The target is the FdxN element excision controlling factor protein from Bacteroidota.

Target sequence: MSEKRERYRQILLDLLQQWAAYTPVNLSEAEGQIIADLQRDHFQLVRLGWQGDAFVHNTVFHFDIKEDGKIWIQANWTDTDIAADLVSRGVEKNDIVLGFQPPRYRPYTGYATA

Starting minibinder: GFYSKKDEKIVLKVMEKAKKIHKKEFGDEDLDGFEDYLEQAFEQWRKNGFSPEKFVKIVYNNYPEAFKDHLDELLELAR

Folding the sequences together gives this model.
Amino acid sequence: MSEKRERYRQILLDLLQQWAAYTPVNLSEAEGQIIADLQRDHFQLVRLGWQGDAFVHNTVFHFDIKEDGKIWIQANWTDTDIAADLVSRGVEKNDIVLGFQPPRYRPYTGYATA
Amino acid sequence: GFYSKKDEKIVLKVMEKAKKIHKKEFGDEDLDGFEDYLEQAFEQWRKNGFSPEKFVKIVYNNYPEAFKDHLDELLELAR
């Protein structure tokens, strides 16, 4: 089981590192942080810090790999279709769940329902 | 902040239209959950300084079925 799961871990880390290296123009003083629990396979990209007089603390992405090996997209606060991006990186569509959607909407997405 | 009063007015109009679309497509049953999501998206918009168009695209990425054939309408409203 571990080869596919390890491949998915690496895909997620590579995706998060790519996004963490990007600095939005309007948030140039806030940093991107990858927060990962590799024992439980919880992965976040967070942007945080003071930008002028505003304290920025935002989740950009949150992914989980569940015990069955599926990737749950729990948050996507970008205008990128991150599920399609995961597919382009080699994740199977049936291994992706749009976790932020109510369960009754998931059958219409073309991804897994759970 | 990172946003203008003009853009805030546009985003609020988009949110109202999105709620009407969701109610039409799915009825009242899940409307509270969608409204909670829109409030979270609005807070993210305020914190990140997104354009109103980017706000629409983010919501669509998360709820494409709720918008169905209305994406262009929401994008036009956001312009």

Every structure and binding outcome here comes from computation, and none has been measured.

The binder's I58, in helix 3, rests against the target's W77, T78 and D79, so what does I58V do? The variant is predicted to bind worse than its parent, the best design so far. It has no reliable modelled position on the target, so its contacts cannot explain why.

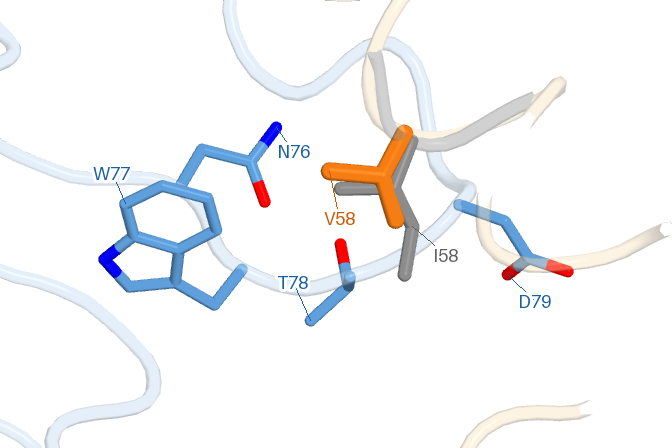
I58V is shown near target W77, T78 and D79, with the old side chain gray, the new one orange and target residues blue. The close-ups each come from a single predicted structure, whose polar contacts are dashed; only those that persist from model to model count as bonds in the text.

What follows from P64K, at a binder loop proline that only grazes target Q101? Predicted binding is better, and P64K enters the parent. The lysine forms a salt bridge with target D81, which probably outweighs the hydrogen bond lost between binder N61 and the backbone of target T80.

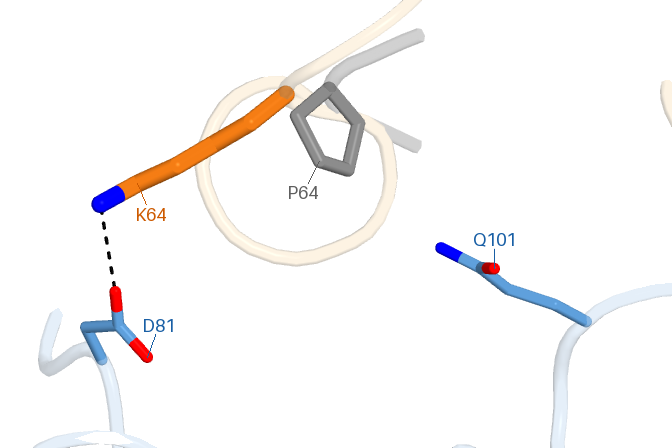
P64K is shown with target D81 and Q101.

How does F2Y/Q40S/K47H/E65K fare, when F2 meets target L27, Q51, A54 and V56, Q40 meets W77, K47 meets N58, and E65 meets Y108 and T109? It is predicted to bind far worse. The complex cannot be modelled with confidence, and no single substitution can be blamed.

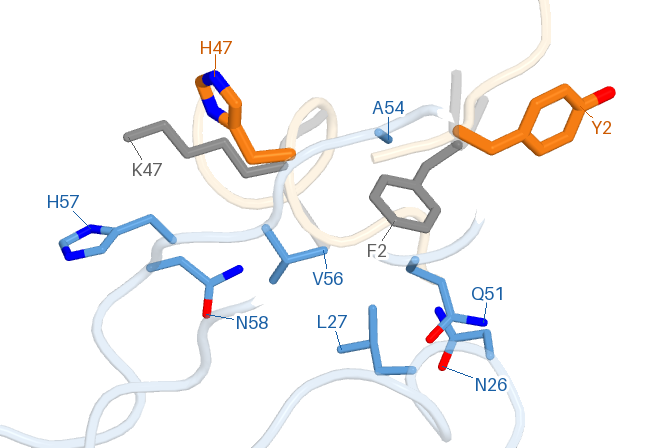
F2Y and K47H, laid onto the parent's pose, appear with target L27, Q51, A54, V56 and N58.

What about Q44N/N48H/K54Y/E65K, where Q44 lies against target W77, N48 hydrogen-bonds to N26 and N58, K54 brushes D79, and E65 meets Y108 and T109? This variant is also predicted to bind far worse, with no dependable placement. Both combinations contain E65K, but neither isolates it.

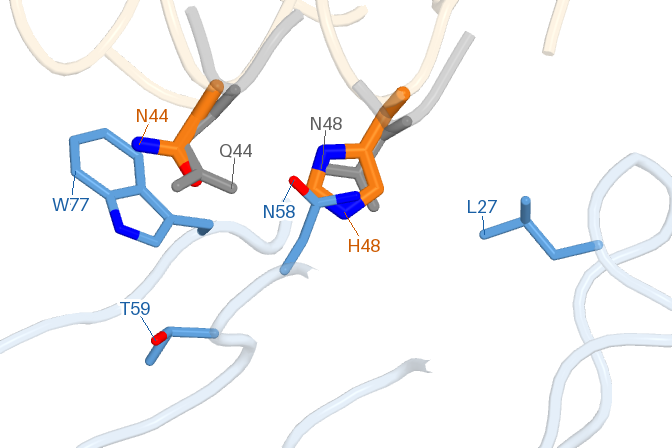
N48H and Q44N are shown with target L27, N58, T59 and W77.

In binder helix 2, D30 touches target R104 and Y105 and forms a salt bridge with R104, so what does D30F bring? Predicted binding is about the same, and the parent stays. The phenylalanine touches both residues and adds Y108, while binder Y63 loses target P102. Nonpolar contact may roughly repay the lost charge pair.

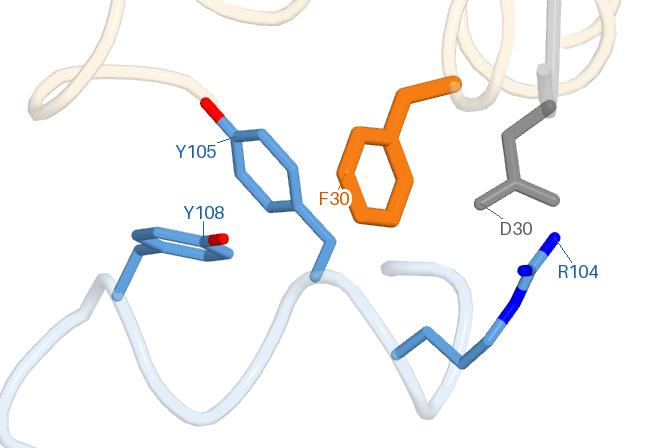
D30F is shown with target R104, Y105 and Y108.

What happens with K54F, at a helix 3 lysine that just reaches target D79? The design is predicted to bind worse. The ring lies against target T78 and D79, but binder I58 loses D79 and the backbone hydrogen bonds made by binder N61 shift. An aromatic ring may suit this acidic spot less well than a flexible, positive side chain.

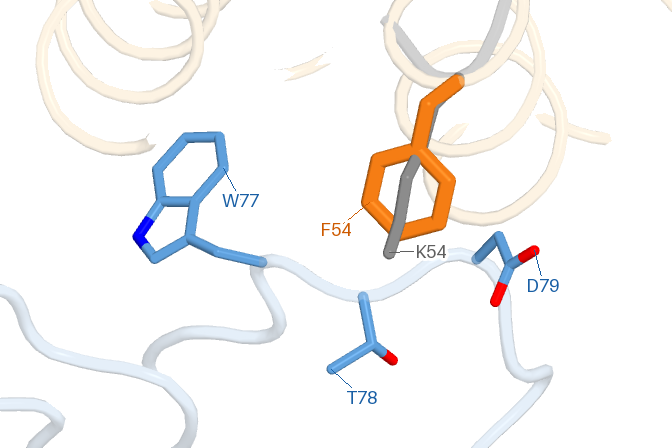
K54F is shown with target W77, T78 and D79.

The binder's loop residue F50 skims target W77, so how does F50W compare? It is predicted to bind better and is carried forward. The larger ring settles against W77, probably burying more of that exposed aromatic surface. Binder N61 also moves its hydrogen bond from the backbone of target D79 to that of T80.

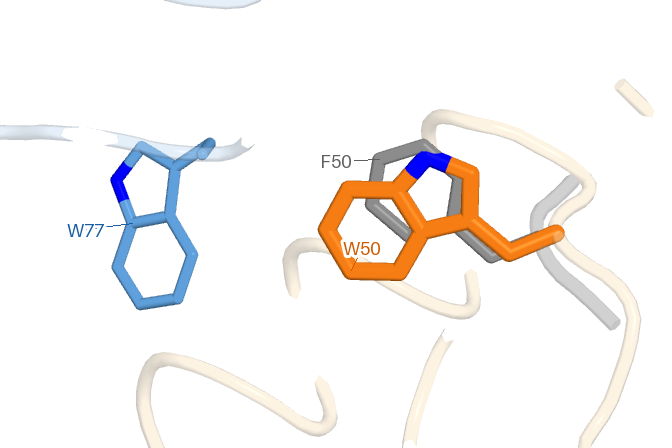
F50W is shown with target W77.

What does Y63K do to a binder loop position that leans on target P102 and Y105? Predicted binding is far worse. The lysine leaves Y105 and only grazes Q101 and P102. It may bring a charge into a sheltered spot without forming a compensating bond.

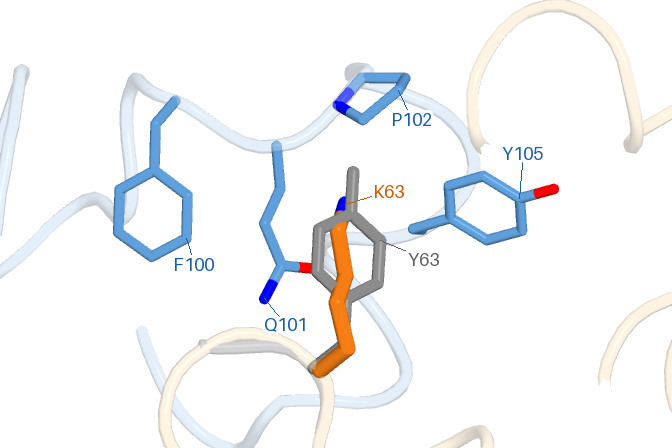
Y63K is shown with target Q101, P102 and Y105.

How does E65L fare, given that this binder loop glutamate lies against target Y108? The variant is predicted to bind worse. Leucine still touches Y108, so the contacts leave the result unexplained, though the glutamate's negative charge may matter.

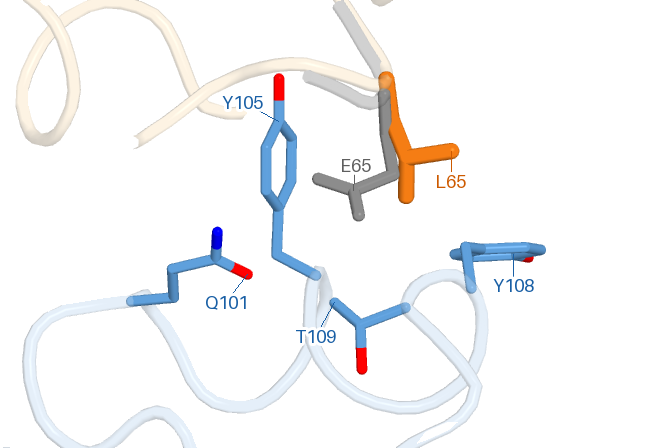
E65L is shown with target Y105, Y108 and T109.

A41, in binder helix 2, sits against target W77, so what comes of A41I? The design is predicted to bind far worse. Isoleucine keeps the contact, but binder Q40 loses W77 and binder G49 loses its backbone hydrogen bond to target N26. The branched side chain probably overfills a snug space and pushes its neighbors away.

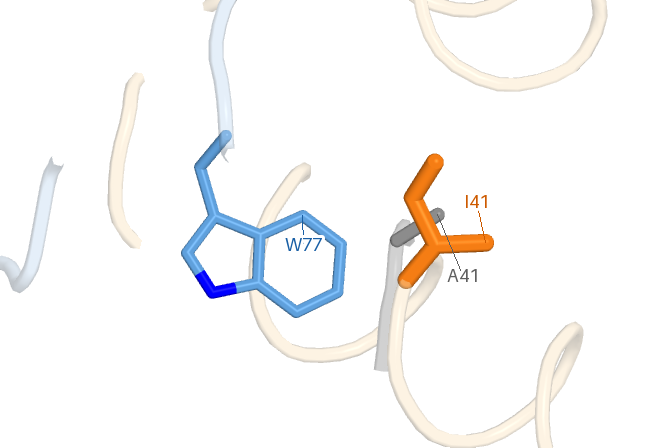
A41I is shown with target W77.

What is the effect of E29R, at a helix 2 glutamate that forms a salt bridge with target R104? Predicted binding hardly changes, and the substitution is not kept. Two positive charges now sit close together, which suggests that the original bridge contributes little, perhaps because water screens it.

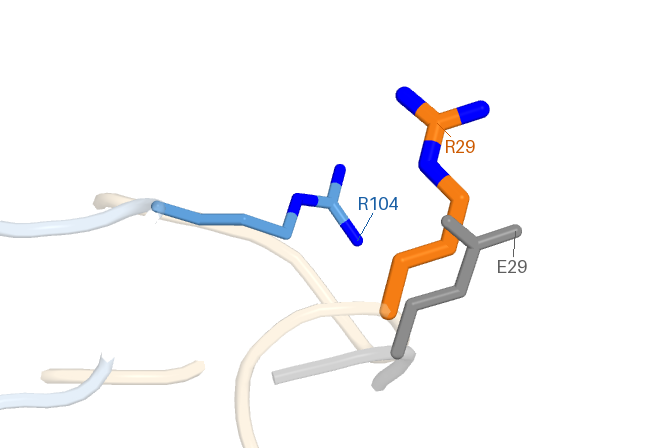
E29R is shown with target R104.

What results from F34L/Y37L/K64I/E65R, when F34 has no regular target partner, Y37 touches W77, K64 pairs with D81, and E65 touches Y108? The combination is predicted to bind far worse. Binder L37 leaves W77, I64 gives up the salt bridge and only brushes target L98 and Q101, and R65 stays on Y108. The lost aromatic contact and charge pair are plausible causes, but their effects cannot be separated from the other changes.

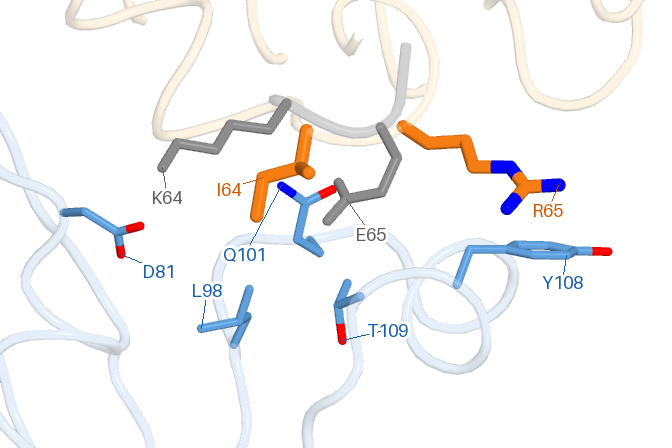
E65R and K64I are shown with target D81, L98, Q101 and Y108.

How does I58L, a change of shape at equal size, work out where isoleucine meets target W77, T78 and D79? It is predicted to bind worse. Leucine keeps W77 and T78 but loses D79, and binder W50 comes away from W77. Branching farther from the backbone may disturb the fit around that tryptophan.

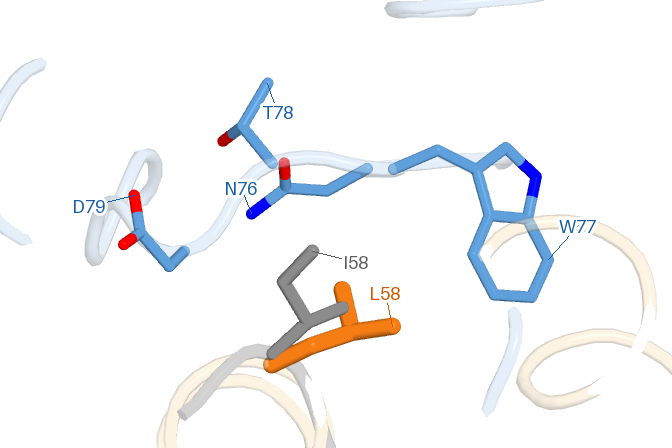
I58L is shown with target W77, T78 and D79.

What does D30L/K47E/Y63M/E65R do, when D30 engages target R104 and Y105, K47 touches and hydrogen-bonds to N58, Y63 meets P102 and Y105, and E65 meets Y108? Predicted binding is worse. Binder L30 touches only R104, E47 loses the hydrogen bond, M63 lies against Q101 and Y105, and R65 keeps Y108. This trial alone cannot apportion the loss.

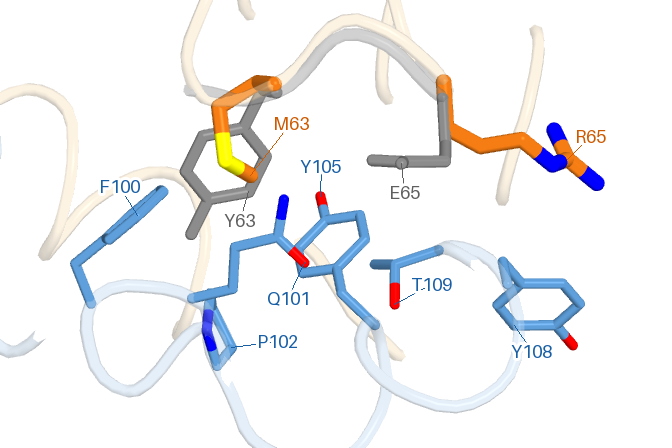
Y63M and E65R are shown with target Q101, P102, Y105 and Y108.

What about D30L by itself, replacing the aspartate that touches target Y105 and pairs with R104? It is predicted to bind better and joins the parent. Leucine lies against R104 and Y108, so nonpolar contact seems worth more here than the salt bridge, and leucine may fit more easily than the bulkier phenylalanine. The preceding loss therefore appears to involve the accompanying substitutions.

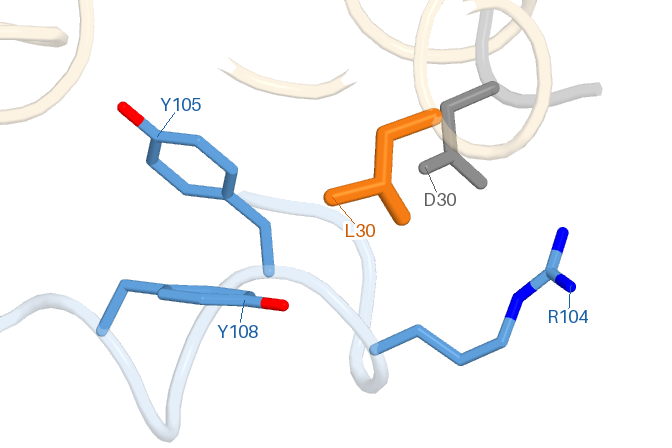
D30L is shown with target R104, Y105 and Y108.

With I58 still against target W77, T78 and D79, how does I58V fare in this parent? Predicted binding is essentially unchanged, so isoleucine stays. Valine keeps the same partners, perhaps because it shares isoleucine's branching next to the backbone. Set beside the first trial, this shows that a substitution's effect can depend on the rest of the binder.

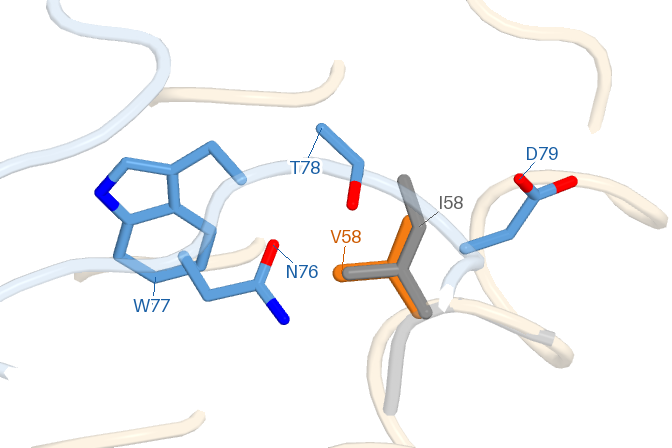
I58V is shown with target N76, W77, T78 and D79.

Binder Y63 now touches target Q101 and Y105, so what does Y63N do? The variant is predicted to bind better and becomes the parent. Asparagine hydrogen-bonds to Q101, while binder L30 gains target Y105 and binder Y37 gains F100, although some backbone hydrogen bonds are lost. Unlike lysine, this short, neutral side chain finds a polar partner, and it may let its neighbors draw closer.

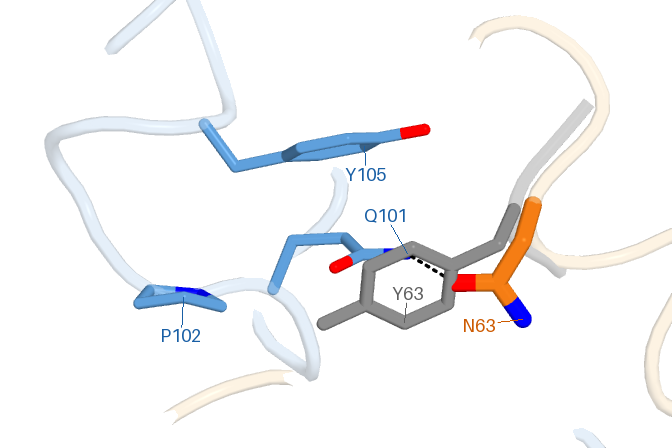
Y63N is shown with target Q101, P102 and Y105.

What comes of F2L/R46M/K57R/I58V, when F2 touches target L27, Q51, A54 and V56, R46 has no lasting target contact, K57 grazes D79, and I58 meets W77, T78 and D79? Predicted binding is better, and all four substitutions are kept. Binder L2 loses V56 and V58 loses W77, while M46 stays clear of the target and R57 still only grazes D79. These contacts do not explain the gain, and no one substitution can take the credit.

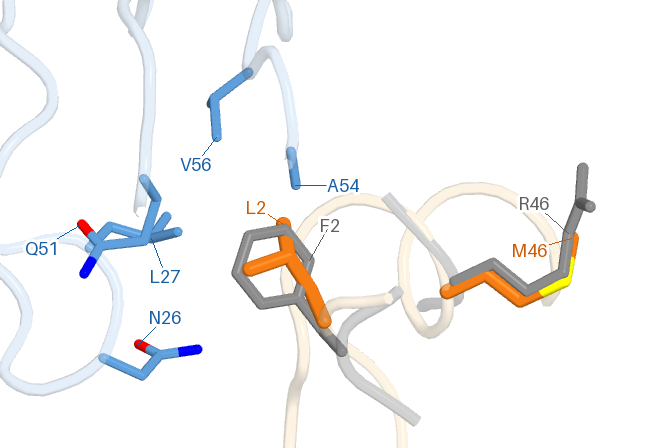
F2L and R46M are shown with target L27, Q51, A54 and V56.

What does Q44R do at a helix 2 glutamine lying against target W77? It is predicted to bind far worse. Arginine keeps W77 and reaches target N58, but binder K47 loses its backbone hydrogen bond to N58, and binder N62 loses its bond to the backbone of target T78. The longer, charged side chain probably crowds this polar network.

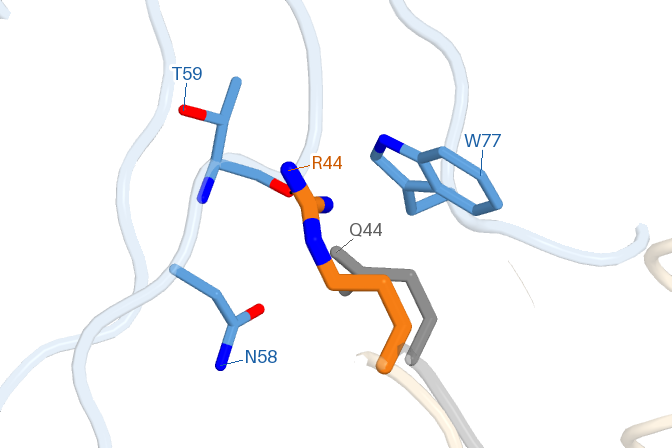
Q44R is shown with target N58, T59 and W77.

The best design overall carries F2L/D30L/R46M/F50W/K57R/I58V/Y63N/P64K. It is predicted to bind far better than the starting design, with a confidently modelled interface.

Final sequence: GLYSKKDEKIVLKVMEKAKKIHKKEFGDELLDGFEDYLEQAFEQWMKNGWSPEKFVRVVYNNNKEAFKDHLDELLELAR

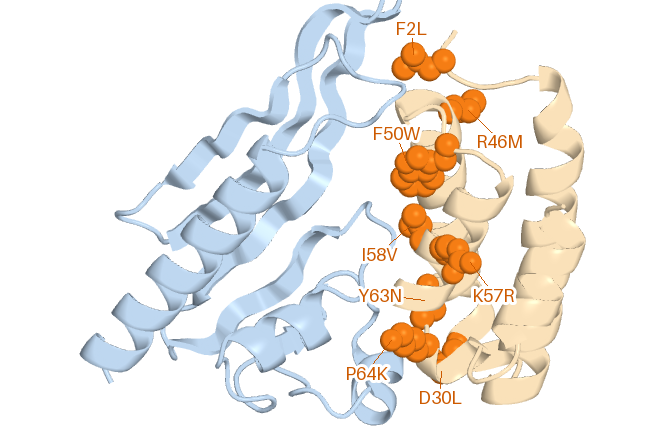
The final complex is shown with the target pale blue, the binder pale orange and side chains that differ from the start as orange spheres.

The predictions favor a binder that surrounds target W77 closely, with aromatic Y37 and W50, a small A41, and glutamines at 40 and 44. At the target's R104, Y105 and Y108, they favor leucine at binder position 30, beside F26, over a salt bridge. Binder L2 covers target L27, Q51 and A54, while position 58 suits isoleucine or, in the later designs, valine against target T78 and D79.

The favored polar contacts are K64 paired with target D81 and N63 hydrogen-bonded to target Q101. Binder K47, N48 and G49 bond to target N58 or N26, and binder N61 and N62 bond along the target's N76 to D79 stretch. The predictions argue against isoleucine at binder position 41, arginine at 44, phenylalanine at 54, leucine at 58 and lysine at 63. They also favor keeping E65, although only its replacement by leucine is tested alone.